Substitutions in a nanobody against a Bacillaceae CBS domain-containing protein

The target was a CBS domain-containing protein from Bacillaceae: MQAQDMMMHDVHRVNHTDSIRTVLAKLIHEEISGMPVTDQSGNIVAYISEEDIMRYIGKHKDFFVDSLYTVAVIPGDRHPFDERIEEVLDLNVMELADDSVLTASVETAGEEVAALLGKDEVKKLPVEKDGRLVGIISRGDVIRHIFHSKL

The starting nanobody, numbered sequentially along its chain: QVKLEESGGGSVQTGGSLRLTCAASGRTSSINVMGWFRQAPGKEREFVSGIVWLGGNAGYADSVKGRFTISRDNAKNTVDLQMNSLKPEDTAIYYCAAVDTDRPRLTISSFNYWGQGTQVTVSS

Backbone model:
Amino acid sequence: MQAQDMMMHDVHRVNHTDSIRTVLAKLIHEEISGMPVTDQSGNIVAYISEEDIMRYIGKHKDFFVDSLYTVAVIPGDRHPFDERIEEVLDLNVMELADDSVLTASVETAGEEVAALLGKDEVKKLPVEKDGRLVGIISRGDVIRHIFHSKL
Amino acid sequence: QVKLEESGGGSVQTGGSLRLTCAASGRTSSINVMGWFRQAPGKEREFVSGIVWLGGNAGYADSVKGRFTISRDNAKNTVDLQMNSLKPEDTAIYYCAAVDTDRPRLTISSFNYWGQGTQVTVSS
């Protein structure tokens, strides 16, 4: 049993040149929480999610750097919330997307797919063949595929 | 893992300018703060400047405030330090550093990722 046996083939995605405005329009219209980002050739280069957007627009705390005899302050937010909302729309997707996205190959064993999706931070697992996006797997996909016939 | 590489170091005379660049690669989405430290011969490594990865606000040590400007390009995963009005006291090895913790109080030990350093020399 391999990733290609469990994956959904109809994968929503955005191009690495797209804006967050395009991302949000698609997340809202398709009612999904995230999707892969690809280059012009269809290679997976990142993953963009609602969580990444929330991290940008949410309140950012100040950081305080202790140095010898002094404390330097790195302020968290330059602009108020309403301005951060307007700012995010014009960003390129690669400014927010997770470029260290975990993926599976089409040949990845089902038990390894389950191990990856068992991590809290992994909501969806993009599937690649020779680097190109060919599918996506959810925890629900794995559960249905493995357990449906055993119940 | 995050990997950091500095560039742009060199020698200038007092009053001159240099621009340092730090390129980040690997799991860069985990970075919360990125910045610069420096270490002069015989001295302890000290904070110079830092920037919040998302949101882009910057902080500076008092000794460089008004002369140095830190900026970021998240699409290229780079941070630049523009150093103007350089003084002999700015002579040091400059290190790029990053932290992936969300704790608001940072010390030098909080910075888990370090570059190899680039030499800046300011002659009188």

All structures and binding outcomes described here are predictions from a model, not measurements.

As a result of D102E, in the binder's CDR3, predicted affinity was neither gained nor lost. D102 had only grazed target K61 and F63, and glutamate kept its charge while adding a methylene. No reliable pose emerged, so the longer side chain's contacts were unknown. The starting design remained the template, the best design so far and the basis for the next candidate.

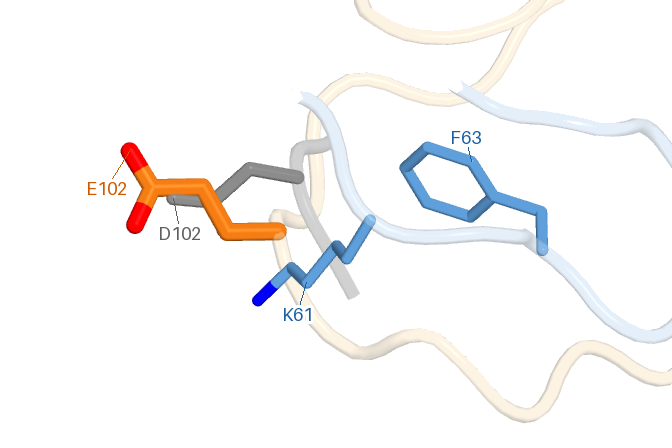
D102E, with the old side chain in gray, the new one in orange, and target K61 and F63 in blue. These views use one predicted model apiece and draw its polar contacts as dashes; the text follows the consensus of the predictions, so the two can differ.

P104S, also in CDR3, was predicted to be affinity-neutral. The proline had made a backbone-to-backbone hydrogen bond with target F64. Serine would allow the loop more freedom, but this candidate could not be placed with confidence, leaving it unclear whether the bond survived. The template stayed as it was.

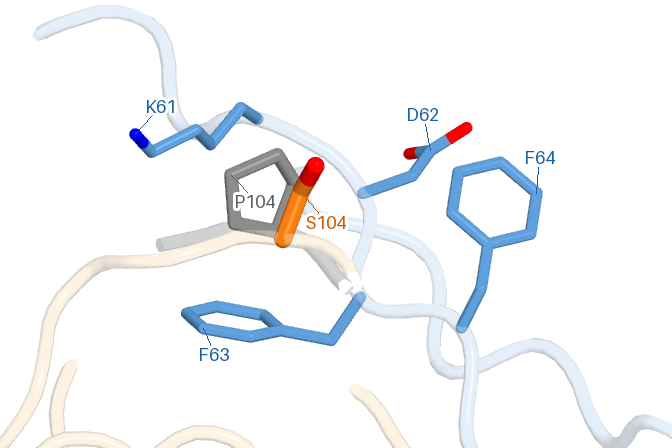
P104S beside target K61, D62, F63 and F64.

Following V52A and L54G in CDR2 and L106I in CDR3, the binder was expected to bind about as strongly as before. V52 had packed against target F63, and L54 against target R55 and Y56. L106 had lain on target F63 and V65, its backbone hydrogen-bonded to F64 and D66. Trimming two hydrophobic side chains and moving the branch point of a third might ordinarily cost packing, but the pose was too uncertain to explain the result. None was kept.

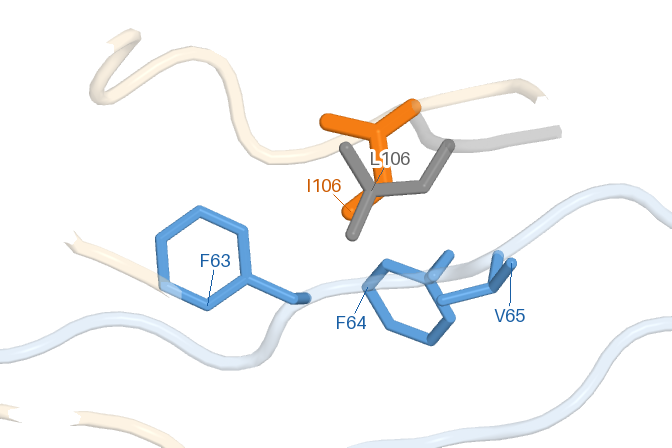
L106I, one of this candidate's substitutions, with target F63, F64 and V65.

In the G55I variant, the binder's modelled hold on the target was far stronger. This CDR2 glycine had just brushed target Y56, whereas isoleucine packed against target H60 and G76. A branched hydrocarbon can cover both a histidine ring and the exposed backbone of a glycine, so it probably filled space that had been left empty. This candidate became the template.

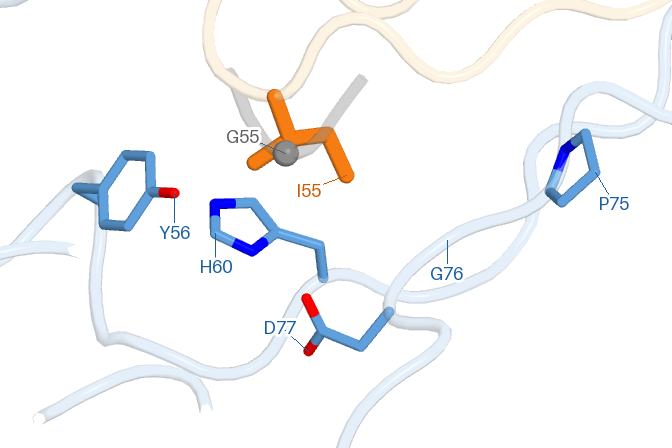
G55I among target Y56, H60, P75, G76 and D77.

The predicted outcome of I55Q, at the same position, was a loss of binding. Glutamine still lay against target H60, and it packed on Y56 and hydrogen-bonded to that residue's backbone, but it gave up isoleucine's contact with target G76. I took this to mean that nonpolar bulk spanning H60 and G76 was worth more than a hydrogen bond from an amide that had to shed water. The template kept I55.

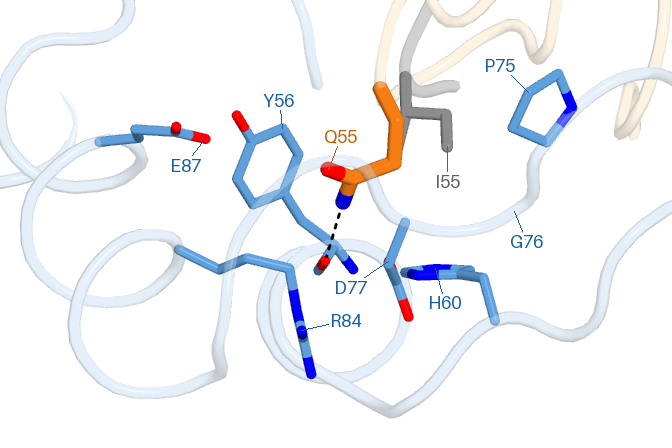
I55Q with target Y56, H60, P75, G76, D77, R84 and E87.

G50S, in CDR2, resulted in lower predicted affinity. The glycine had been in marginal contact with target I74, and serine only skimmed V65 and I74. Elsewhere, binder R105 gained packing on target F64, while framework F47 lost a backbone hydrogen bond to target S67. Even a small polar side chain beside these hydrophobic residues may have disturbed how the binder sat. G50 was retained.

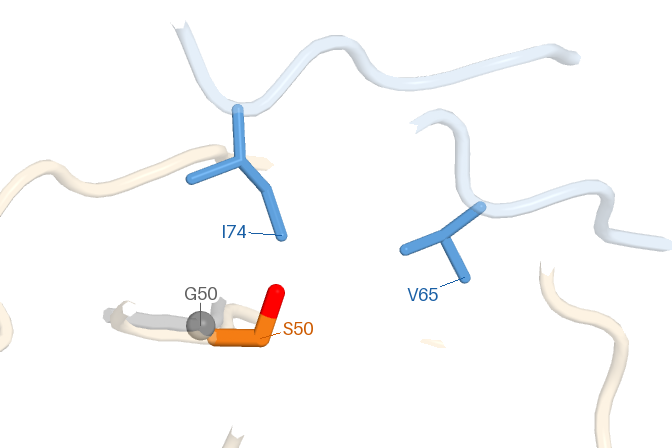
G50S next to target V65 and I74.

T28V, in CDR1, came out affinity-neutral in the prediction. Threonine had only glanced off target D99, and valine, with a methyl in place of the hydroxyl, made no consistent contact. The hydroxyl apparently contributed little, and the template was unchanged.

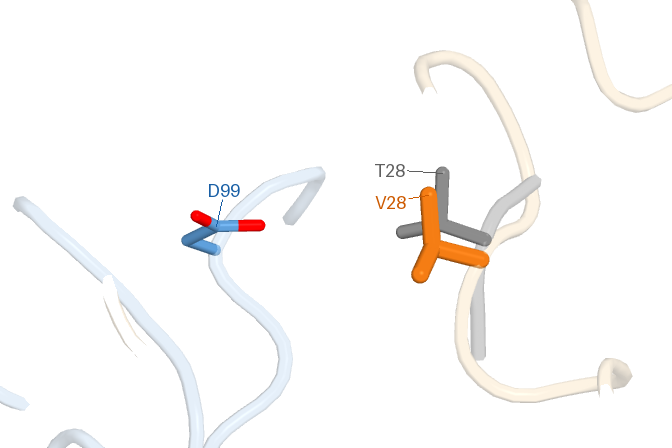
T28V near target D99.

After S29A, also in CDR1, computed binding was about as strong as the template's. Serine had made faint contact with target D98, and alanine made similarly faint contact with target R55 and D98. Neither seemed close enough to matter much, and the substitution was not adopted.

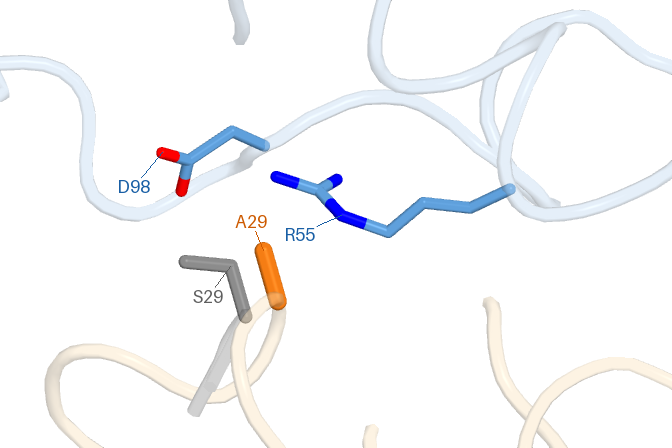
S29A with target R55 and D98.

In the CDR3 variant combining D102I, P104K and R105L, the predicted hold on the target was weaker. I102 lost the light touch that D102 had on target F63. K104 preserved the backbone hydrogen bond with target F64 and added packing on K61 and F63, while L105 packed on F64, which R105 had only grazed in the template's model. These contacts did not explain the loss. Removing proline's rigidity or placing a lysine beside target K61 could have contributed, but no single substitution could be blamed, and all three were dropped.

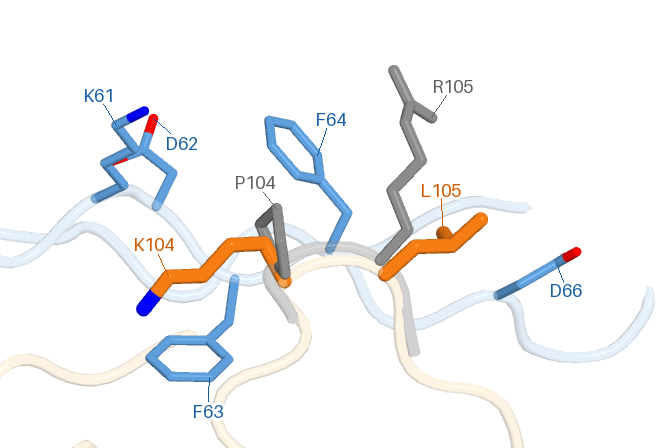
P104K and R105L alongside target K61, D62, F63, F64 and D66.

The modelled outcome of G50K was a large loss of binding. Where the binder's glycine had sat lightly against target I74, there was now a long, charged side chain, and no dependable pose was found. Together with the serine result, this suggested that the position had little room, or little tolerance for polarity. The template again kept G50.

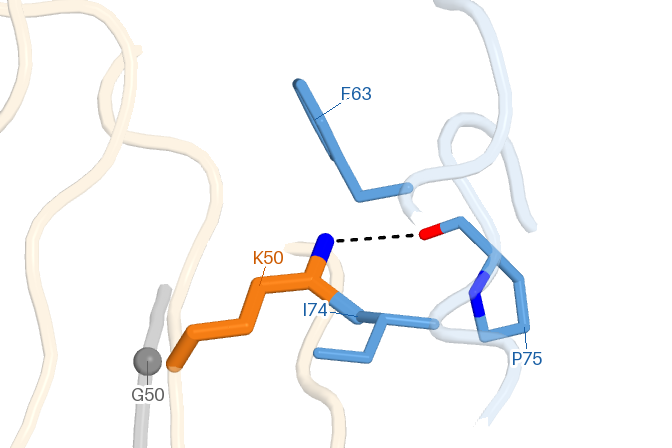
G50K with target F63, I74 and P75.

With T28S, predicted affinity neither rose nor fell. Serine made the same slight contact with target D99 as threonine had. Since removing either the methyl or the hydroxyl made no clear difference, this CDR1 position was probably peripheral. T28 stayed.

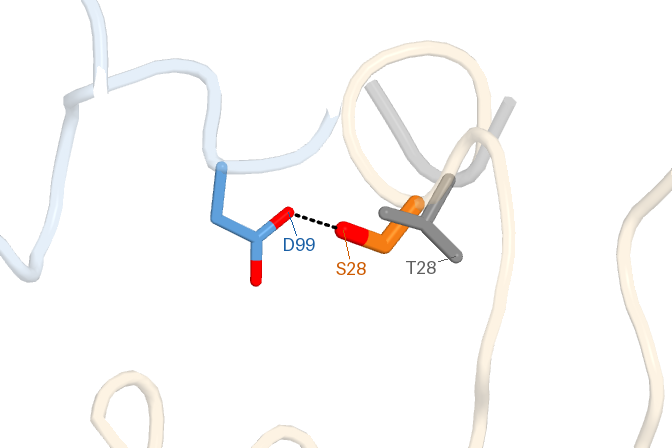
T28S beside target D99.

The prediction classed N32S, in CDR1, as affinity-neutral. Asparagine and serine both just reached target F63, and elsewhere binder R105 gained packing on target F64. Exchanging one small polar side chain for another presumably offered the phenyl ring nothing new, and the template did not change.

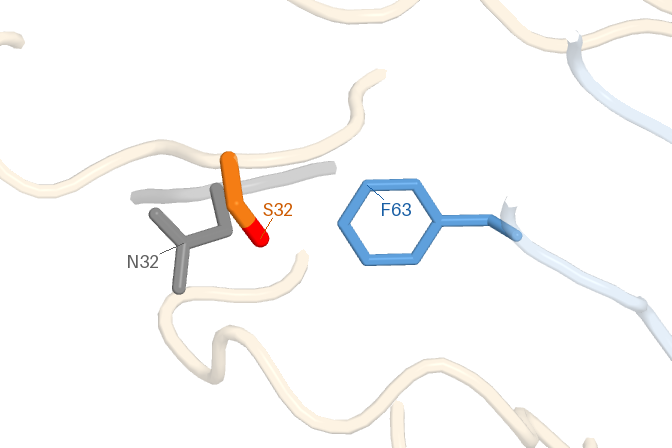
N32S near target F63.

Following L54F and G59I in CDR2 and T101E in CDR3, the binder was predicted to bind far more weakly. L54 had packed on target R55, G59 had skirted target V73, I74 and P75, and T101 had grazed target F63. The candidate had no trustworthy pose. Added bulk at 54 or 59, or a charge beside F63, could each have interfered, but their effects could not be separated. None was carried forward.

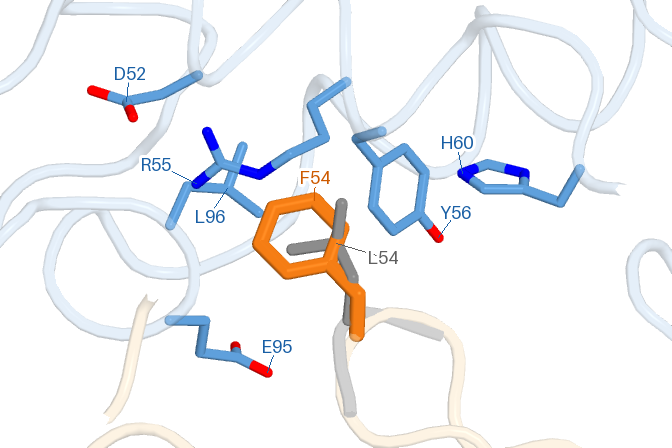
L54F, one of this candidate's substitutions, with target D52, R55, Y56, H60, E95 and L96.

In the V52Q variant, the binder's computed hold on the target was stronger. This CDR2 valine had packed on target F63 and I74. Glutamine kept the F63 packing and formed hydrogen bonds to the backbone of target K61, I74 and P75. Its amide can both donate and accept hydrogen bonds, and here, unlike at position 55, it seemed to find enough partners to repay burial. This candidate, carrying I55 and Q52, became the template.

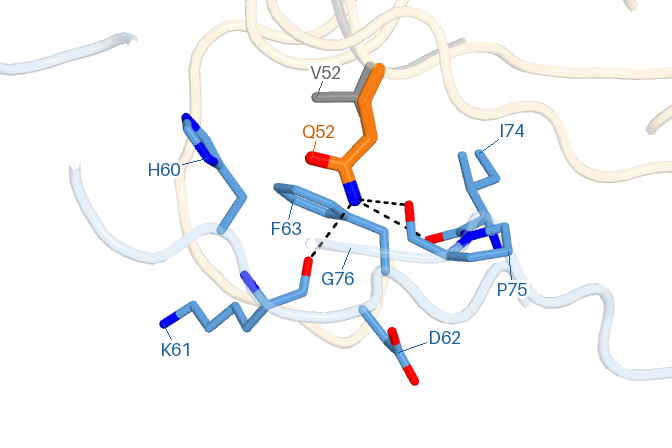
V52Q among target H60, K61, D62, F63, I74, P75 and G76.

The predicted outcome of N32Y in CDR1, N57Q in CDR2 and R105Y in CDR3 was an improvement in binding. Y32 packed on target F63, which asparagine had scarcely reached. Q57 kept the packing on target P75 and added R78, but gave up N57's hydrogen bonds to the backbone of P75 and G76. Y105 packed on target F64, replacing the salt bridge that R105 made with target D66 in this template. Elsewhere, binder G26 gained a backbone hydrogen bond to target S100 and binder E46 packed on target L68, while binder L54 lost packing on target Y56. Setting aromatic rings against the two phenylalanines plausibly helped, although no substitution was tested alone. All three were kept.

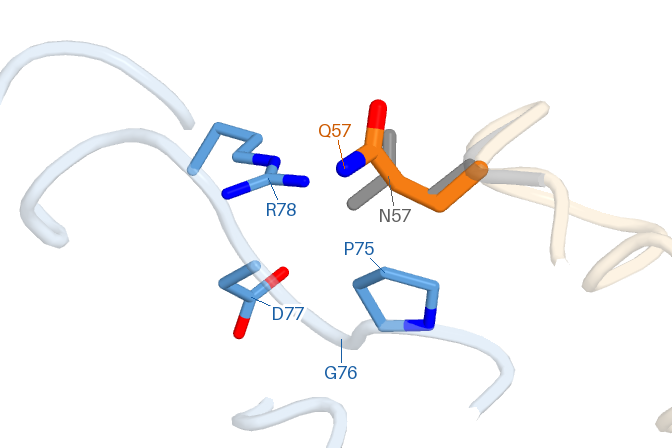
N57Q, one of this candidate's substitutions, with target P75, G76, D77 and R78.

That candidate was the best overall, differing from the start by N32Y, V52Q, G55I, N57Q and R105Y. Its predicted binding was far better than the starting design's, though the modelled interface was only moderately confident.

The final sequence was: QVKLEESGGGSVQTGGSLRLTCAASGRTSSIYVMGWFRQAPGKEREFVSGIQWLIGQAGYADSVKGRFTISRDNAKNTVDLQMNSLKPEDTAIYYCAAVDTDRPYLTISSFNYWGQGTQVTVSS

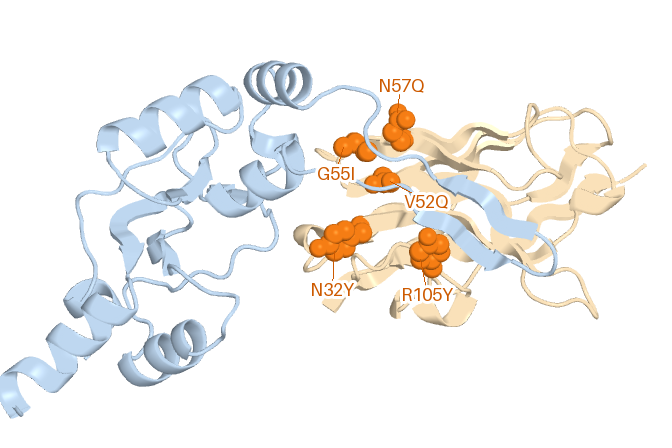
The final complex, with the target in pale blue, the binder in pale orange, and side chains that differ from the start as orange spheres.

The predictions favored a binder that paired with the target's F63 to D66 strand and covered its hydrophobic side chains. Binder P104 and L106 supplied the backbone hydrogen bonds, Y32, V33, Q52 and L106 surrounded target F63, Y105 lay on target F64, and framework F47 covered target V65, A72 and I74. The clearest preferences were in CDR2: a branched, nonpolar side chain at 55 against target H60 and G76, an amide at 52 long enough to reach the target's backbone, and glycine at 50. Tyrosines at 32 and 105 and glutamine at 57 were favored only as a set.

The predictions disfavored serine and especially lysine at binder position 50, and glutamine in place of I55. They also disfavored D102I with P104K and R105L, and L54F with G59I and T101E, as combinations. Small changes at binder positions 28, 29 and 32 were expected to make little difference.